# Designing an antibody Fv against an Endozoicomonas oxidoreductase

The target is an oxidoreductase from Endozoicomonas elysicola, possibly one domain of it.

Target sequence: MYQIPYKTALVTGASSGIGASVVKALTDQGITVYALARRADRLNSLAEQTGVIPVVLDICDTDKLYRQLTGLEVDILVSNAGLG

Starting Fv, numbered sequentially along each chain: VH: QVQLQESGPGLVKPSETLSLTCTVSGGSISSSIIENGWIRQPPGKGLEWIGSILGKESTFYNPSLKSRVTISVDTSKNQFSLKMNSMTAADTAVYYCARGELLLAPPSQPAVPGRFEYWGQGTLVTVSS VL: QSALTQPPSVSGAPGQRVAISCTGSSANIGAGYNVHWYQQLPRTAPKLLIYGNDERPSGVPDRFSGSQSGTSASLVITGLQPEDEADYFCQSIDEDLDAYVFGTGTKVTVL

The predicted pose of the binder on its target:
């Protein structure tokens, strides 16, 4: 069985149905996922289903994005929404 | 390298179910980081995304079509499929299968969903009595 | 109407620059969702031309470039060539529709 060598992922735009599907695929592989999205209720629902770590944030707010991501070690970035 | 080919009927009667299959050659279908999708285009019109499957089980559908659509994978045949119920004349279109890789790219490049890099040639499905 | 709107057509002579707009909203491009662009030659499947707003896949000439600002995106073709005559579609995620959405399409005519 092929092992994915990465431990941690950040998924932007994660509360969209596509983002949620990506989160599920990664968590099924045992990867720790931080899920970034604007919609807290959708993101919290996803966290209950998958164990993803919710980060409620507007990705266009670059100052808050930088502060929230400082010190976070991420092996994989899945960019539904660009990190500018 | 990676090639996709749609197969299935070109004519479907109203109210019946469309079944299409996409055969993938030159690449694995079963990786959890591969997006396999279906997109359609009515003649002379624009593109409409129908849905995608990530790996074997993680499906996401266009909500306007979700009640009638199922996408699935058959890893033994390296195929993924579209089933669409309750076809009407408005569903007449060219149907494309498409594929994009999300992960296994070098870490220097982010994974970007929805970038359909590989497409089949498309198959016209006409809904007519 | 459509979540992503494009001009129906643009034209230019060989060697000229053309630009194609993709106008969205705060639910898609304005929310920071990436824009992809596809070229569709007559009677062929779409071909990925730009992804992630401004990235070119291998094999796409550098005369194609993409950009995004506010709620809109733009595809620019410099050094227009006869083989660039095609339909061009933008794509993004719309979080209200919860779908990938394609733009209305633009026919580029080479004069």
């Amino acid at each position: 069985m092929y092992q994915i060598p990465y431990k941690t992922a950040l998924v932007t735009g994660a509360s969209s149905g596509i983002g949620a599907s990506v989160v599920k695929a990664l968590t099924d592989q045992g990867i720790t996922v931080y899920a970034l999205a604007r919609r807290a209720d959708r993101l919290n629902s996803l966290a209950e289903q998958t164990g993803v770590i919710p980060v409620v944030l507007d990705i266009c707010d670059t100052d808050k994005l930088y502060r929230q991501l400082t010190g976070l070690e991420v092996d994989i970035l899945v960019s539904n929404a660009g990190l500018g | 390298q990676v090639q996709l080919q749609e197969s299935g009927p070109g004519l479907v009667k109203p109210s019946e179910t469309l079944s299409l299959t996409c055969t993938v050659s030159g690449g694995s279908i079963s990786s959890s980081i591969i997006e396999n999708g279906w997109i359609r285009q009515p003649p002379g019109k624009g593109l409409e995304w129908i849905g995608s499957i990530l790996g074997k089980e993680s499906t996401f559908y266009n909500p306007s079509l979700k009640s009638r659509v199922t996408i699935s994978v058959d890893t033994s045949k390296n195929q993924f499929s579209l089933k669409m119920n309750s076809m009407t004349a408005a569903d007449t279109a060219v149907y494309y299968c498409a594929r994009g890789e999300l992960l296994l790219a070098p870490p220097s490049q982010p994974a970007v969903p929805g970038r359909f890099e590989y497409w089949g040639q498309g198959t016209l499905v006409t809904v007519s009595s | 109407q459509s979540a992503l709107t494009q001009p129906p057509s643009v034209s230019g002579a060989p060697g000229q620059r053309v630009a194609i707009s993709c106008t969205g909203s705060s639910a898609n491009i304005g929310a920071g969702y990436n824009v992809h662009w596809y070229q569709q030659l007559p009677r062929t499947a779409p071909k990925l031309l730009i992804y992630g707003n401004d990235e070119r896949p291998s094999g796409v000439p550098d005369r194609f470039s993409g950009s995004q600002s506010g709620t809109s995106a733009s595809l620019v073709i410099t050094g227009l060539q006869p083989e660039d005559e095609a339909d061009y579609f933008c794509q993004s995620i719309d979080e209200d529709l919860d779908a990938y959405v394609f733009g209305t399409g633009t026919k580029v005519t080479v004069l």

All structures and outcomes here are computed predictions, untested by experiment.

## CDR-H2 and CDR-L1

The first trial is heavy-chain E57D+S58N. Glu57 has no steady target contact, while Ser58 rests against target Ser21. The pair is predicted to enhance affinity and becomes the running best. Asp57 stays unengaged, but Asn58 hydrogen-bonds to both the side chain and backbone of Ser21. Its longer amide probably explains the gain, though neither edit is tested alone.

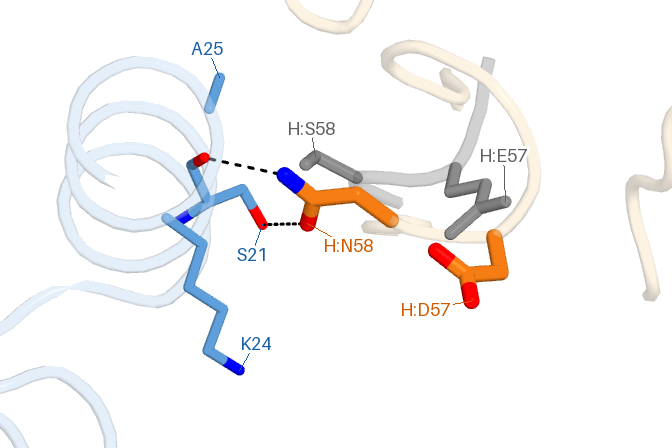
Heavy-chain E57D+S58N near target Ser21, Lys24 and Ala25, with old side chains gray, new ones orange and target residues blue. The close-ups each come from a single predicted structure, whose polar contacts are dashed; some don't hold up in repeat predictions, and the text doesn't count them.

Light-chain Y33H replaces a tyrosine lying against target Gly13 and Ser79. The variant is predicted to bind about as strongly, so the running best stands. His33 hydrogen-bonds to the backbone of target Ser79 and Asn80, perhaps just offsetting the lost packing.

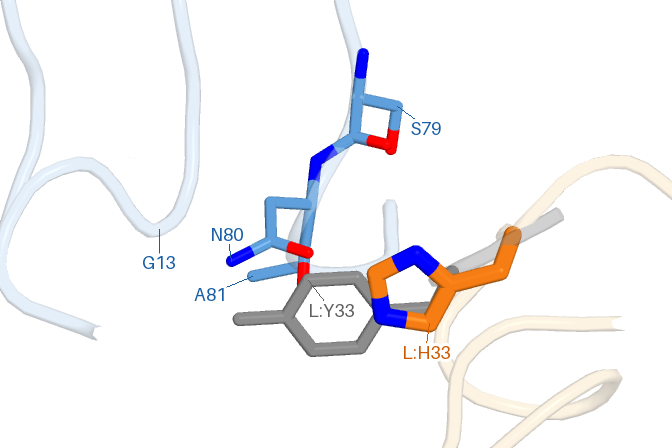
Light-chain Y33H with target Gly13, Ser79, Asn80 and Ala81.

Next, heavy-chain S31T+L54M+N58R joins light-chain D98G. Ser31 grazes target Gln29, Leu54 covers Ser21 and Ala25, Asn58 bonds to Ser21, and Asp98 bonds to the backbone of Gly17 and Ile18. If these edits are made, the binder is expected to bind far worse. No reliable pose emerges, so new contacts cannot be read, but giving up two polar anchors is a plausible cause.

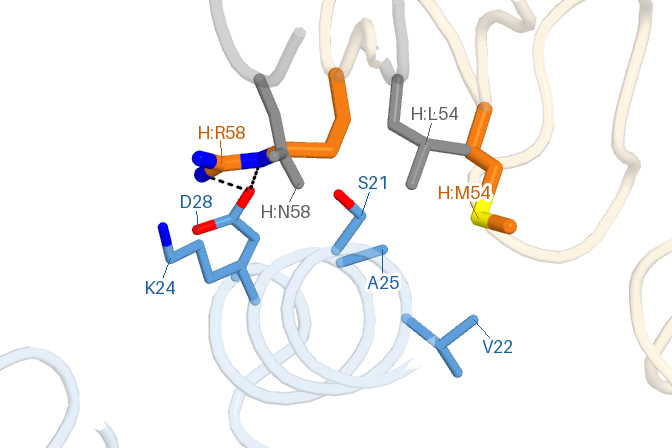
Heavy-chain L54M+N58R with target Ser21, Val22, Lys24, Ala25 and Asp28.

## The surface around target Asn80 and Ile18

Heavy-chain G114N adds a side chain where glycine has no lasting contact. With it, the modelled binder appears to bind more tightly, and the edit joins the running best. Asn114 hydrogen-bonds to target Asn80. The pose also shifts, bringing heavy-chain Leu54 onto target Val22 and Leu104 onto Leu26, so the benefit may come from reseating as well as from the bond.

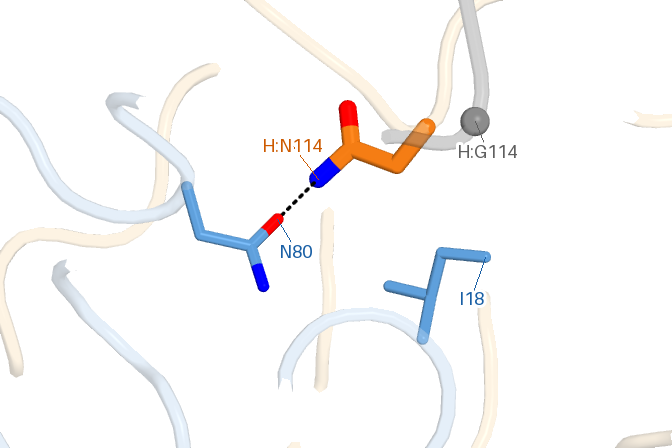
Heavy-chain G114N near target Ile18 and Asn80, with the old binder laid onto the new pose.

Heavy-chain I33L+F60S+P113F comes with light-chain N34S. Ile33 contacts target Leu26, Phe60 covers Gly17 and Ile18, Pro113 meets Val78 and Asn80, and Asn34 bonds to the backbone of Ser79 and Asn80. The set is predicted to reduce affinity and is dropped. Leu33 makes only glancing contact, Ser60 bonds to target Ser21, Phe113 turns to Val22, and Ser34 keeps only the backbone bond to Asn80. Shortening Phe60 and Asn34 may cost more than the new contacts repay.

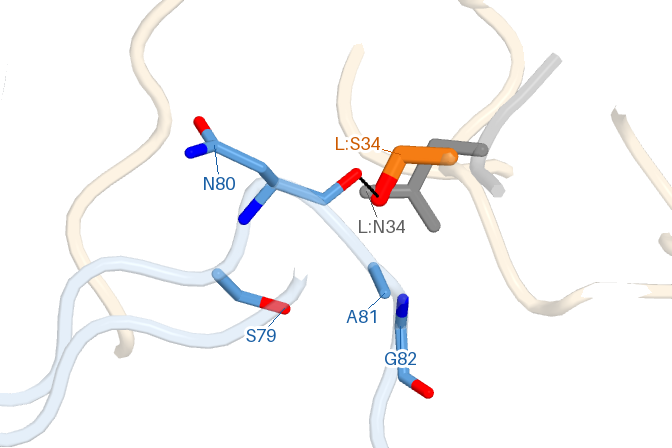
Light-chain N34S beside target Ser79, Asn80, Ala81 and Gly82.

Heavy-chain L54T changes a leucine nestled against target Ile18, Ser21 and Val22. The variant is predicted to bind less strongly and is not kept. Thr54 merely brushes target Ala25, and heavy-chain Asn58 loses its bond to the Ser21 side chain. Threonine seems too short and polar for this helix face.

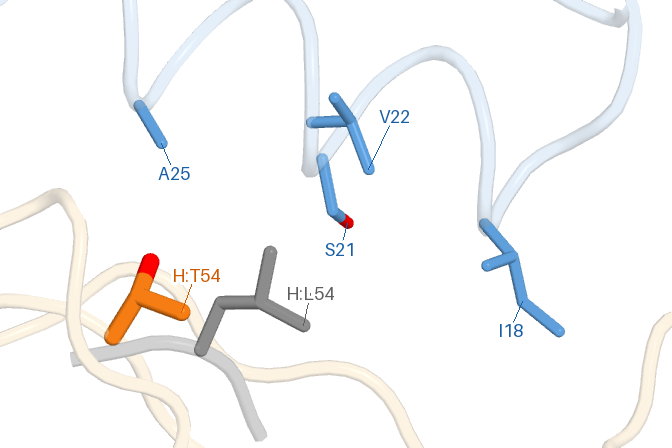
Heavy-chain L54T with target Ile18, Ser21, Val22 and Ala25.

Heavy-chain I33V+P113A is paired with light-chain I93M+Y100W. Ile33 touches target Leu26, Pro113 touches Val78 and Asn80, Ile93 skims Ser16, Ile18 and Asn80, and Tyr100 leans on Ile18. With these edits, the binder is expected to bind worse, so the running best holds. Met93 and Trp100 both pack against target Ile18, but Val33 and Ala113 hardly reach the target. The smaller heavy-chain residues may be responsible.

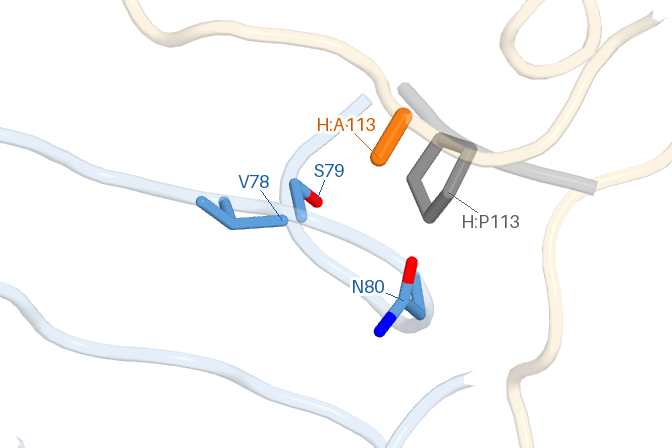
Heavy-chain P113A beside target Val78, Ser79 and Asn80.

## The target's strand and glycine-rich loops

Heavy-chain A105S+A111D+N114V accompanies light-chain D98S. Ala105 pairs backbones with target Leu77, and Ala111 does so with Leu77 and Ser79 while packing against Val78. Asn114 bonds to target Asn80, and Asp98 bonds to the Gly17 backbone and forms a salt bridge with Arg42. The modelled binder appears to bind far less tightly. Ser105 keeps its pairing, but the other three positions lose their bonds. A carboxylate at 111 probably suits the hydrophobic strand poorly, though the losses cannot be separated.

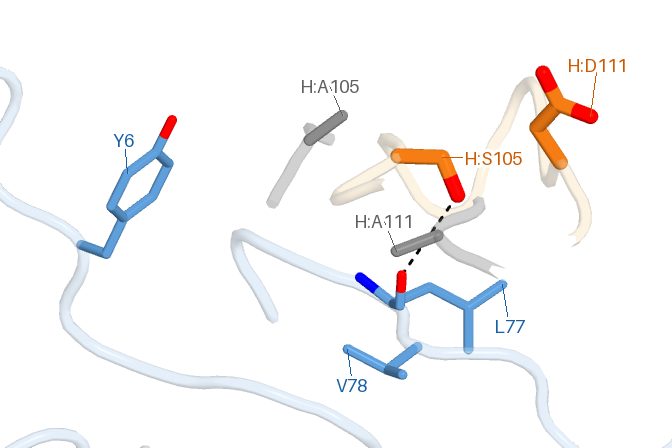
Heavy-chain A105S+A111D with target Tyr6, Leu77 and Val78.

Light-chain Y33H returns, now on a running best where Tyr33 contacts only target Gly13. The substitution is predicted to reduce affinity and is left behind. His33 just grazes target Asn80 and Ala81, and light-chain Asn34 loses its backbone pairing with Asn80. The shifted pose may deny histidine the bonds that compensated earlier.

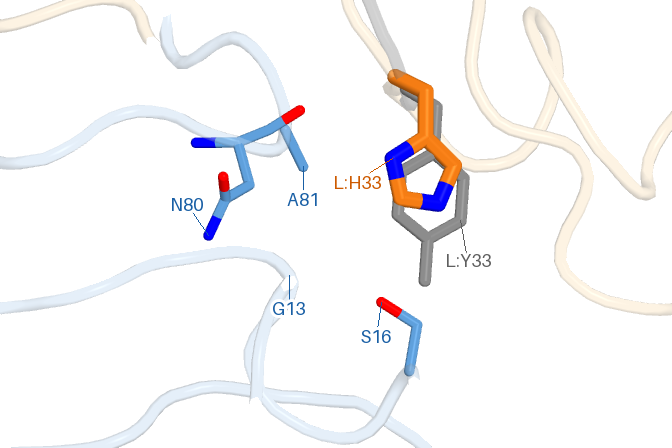
Light-chain Y33H with target Gly13, Ser16, Asn80 and Ala81.

The next trial combines heavy-chain L104F with light-chain D98R. Leu104 sits against target Leu26 and Ile76, while Asp98 holds Gly17 and Arg42. This variant is computed to bind far less strongly. Phe104 finds no stable contact, and Arg98 only skims target Ser16 and Gly17. The ring may fit poorly, and arginine replaces attraction to Arg42 with likely repulsion.

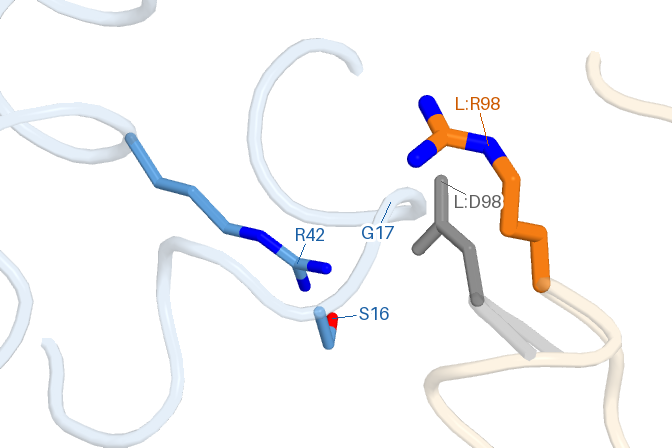
Light-chain D98R near target Ser16, Gly17 and Arg42.

Heavy-chain P107V comes with light-chain G32F. Pro107 lies against target Val74 and Leu77, and Gly32 pairs backbones with Gly82. If both are made, the binder is expected to bind worse, and neither is retained. Val107 contacts target Val74 and Ile76 and bonds to the Asp75 backbone, while Phe32 keeps its pairing and reaches Ile59 and Cys60. These contacts do not explain the decline; proline and glycine may matter for loop shape.

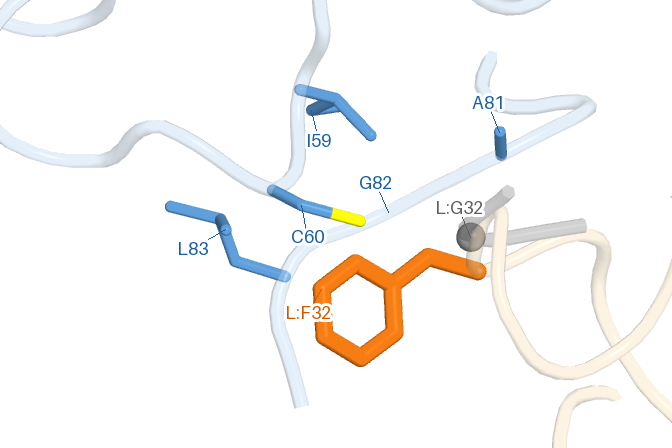
Light-chain G32F with target Ile59, Cys60, Ala81, Gly82 and Leu83.

Heavy-chain E35D+N58L+A111N is tried with light-chain G32R. Glu35 touches target Ile18, Asn58 bonds to Ser21, Ala111 pairs with Leu77 and Ser79, and Gly32 pairs with Gly82. The modelled binder appears to bind less tightly, leaving the running best unchanged. Asp35 loses contact, Leu58 moves to target Lys24 and Ala25, and Asn111 pairs only with Ser79. Arg32 keeps its pairing and reaches target Ile59 and Cys60, but added packing probably cannot replace the lost hydrogen bonds.

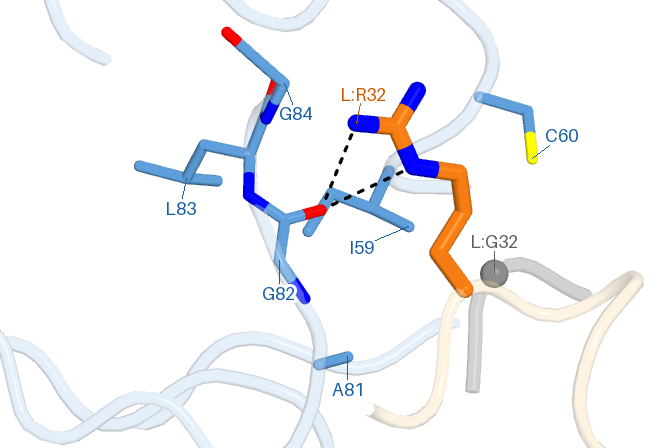
Light-chain G32R with target Ile59, Cys60 and the Ala81 to Gly84 loop.

## Target Ile18 and its neighbors

Heavy-chain L102I joins light-chain A31G+I93E+Y100L. Leu102 contacts target Val22, Ala31 brushes the region around Arg38 and Ile59, Ile93 skims Ser16, Ile18 and Asn80, and Tyr100 rests on Ile18. The set is predicted to enhance affinity, and all four edits enter the running best. Ile102 moves to target Val78, Gly31 stays peripheral, and Leu100 loses contact as heavy-chain Arg115 settles against target Ile18. Glu93 hydrogen-bonds to target Asn80 and the Ile18 backbone. A carboxylate suits the free backbone NH groups at a helix start, a plausible but unisolated source of the gain.

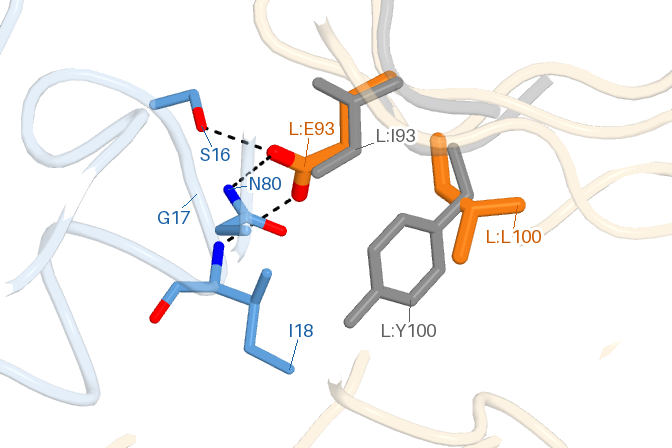
Light-chain I93E+Y100L with target Ser16, Gly17, Ile18 and Asn80.

Heavy-chain A105P is combined with light-chain D98N. Ala105 lightly touches target Tyr6 and Asp75 to Leu77, and Asp98 forms its salt bridge with Arg42. The variant is predicted to bind far less strongly. Asn98 bonds to the target Gly17 backbone but lacks the charge, while Pro105 makes no lasting contact and heavy-chain Pro107 leaves target Val74 and Leu77. Either the lost salt bridge or a distorted CDR-H3 could account for it.

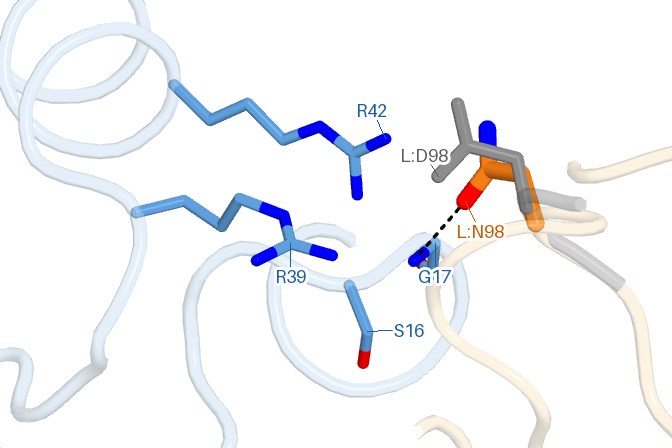
Light-chain D98N with target Ser16, Gly17, Arg39 and Arg42.

Heavy-chain E35L replaces a glutamate lying against target Ile18. With this edit, the binder is expected to bind worse, so Glu35 stays. Leu35 still contacts Ile18, but heavy-chain Arg115 leaves it, and light-chain Asn34 loses a bond to the target Asn80 backbone. Contacts are also gained, so the cause is unclear; the acid may help position Arg115.

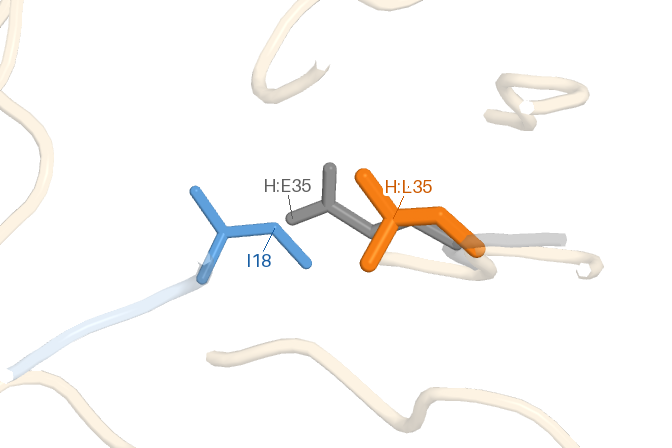
Heavy-chain E35L beside target Ile18.

In heavy-chain F60W+I102L, Phe60 starts against target Gly17, Ile18 and Ser21, and Ile102 against Val78. The modelled binder appears to bind less tightly, and both edits are set aside. Leu102 touches target Val22 as well as Val78, but Trp60 leaves Ser21, and light-chain Glu93 loses its bond to the target Ile18 backbone. The larger ring may crowd the start of the helix.

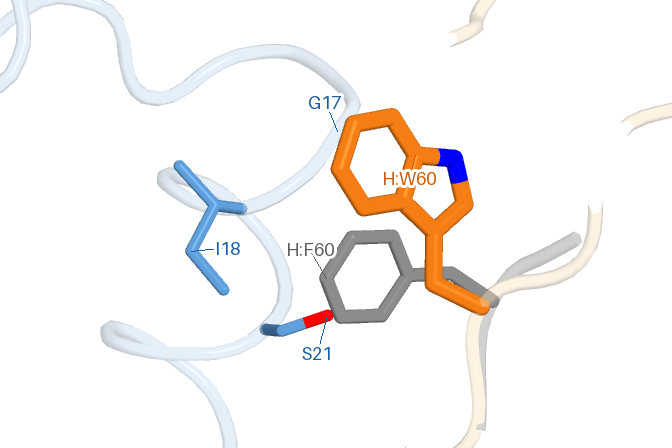
Heavy-chain F60W with target Gly17, Ile18 and Ser21.

## What this target wants

The overall best carries heavy-chain E57D+S58N+L102I+G114N and light-chain A31G+I93E+Y100L. It is predicted to bind far better than the start, with moderate confidence in the interface.

Final sequence: VH: QVQLQESGPGLVKPSETLSLTCTVSGGSISSSIIENGWIRQPPGKGLEWIGSILGKDNTFYNPSLKSRVTISVDTSKNQFSLKMNSMTAADTAVYYCARGEILLAPPSQPAVPNRFEYWGQGTLVTVSS VL: QSALTQPPSVSGAPGQRVAISCTGSSANIGGGYNVHWYQQLPRTAPKLLIYGNDERPSGVPDRFSGSQSGTSASLVITGLQPEDEADYFCQSEDEDLDALVFGTGTKVTVL

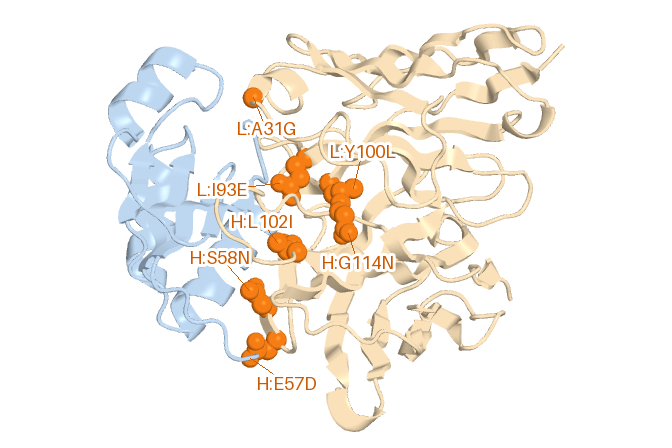
The final complex, target pale blue and binder pale orange, with side chains that differ from the start as orange spheres.

The predictions favor polar anchors around a hydrophobic center. In the light chain, that means Glu93 for target Ile18 and Asn80, Asn34 for the Ser79 and Asn80 backbone, Glu95 for Arg38 and Arg39, and Asp98 for Arg42. Every variant replacing Asp98 is predicted to fare far worse, although each also carries other edits. In the heavy chain, the predictions favor Asn58 for target Ser21, and Asn114, though its bond to target Asn80 does not persist in the final model.

For packing, they favor heavy-chain Leu54, Phe60 and Glu35 against the target helix, with Ile102, Leu104, Pro107 and a small Ala111 along the strand. Light-chain Gly32 and Tyr33 suit the adjoining target loops.

The predictions argue against shortening heavy-chain Leu54, making heavy-chain Glu35 hydrophobic and, less directly, putting larger polar residues at heavy-chain 111 or bulk at light-chain 32. Extra contacts alone are a poor guide, especially when they come at the expense of backbone hydrogen bonds or salt bridges.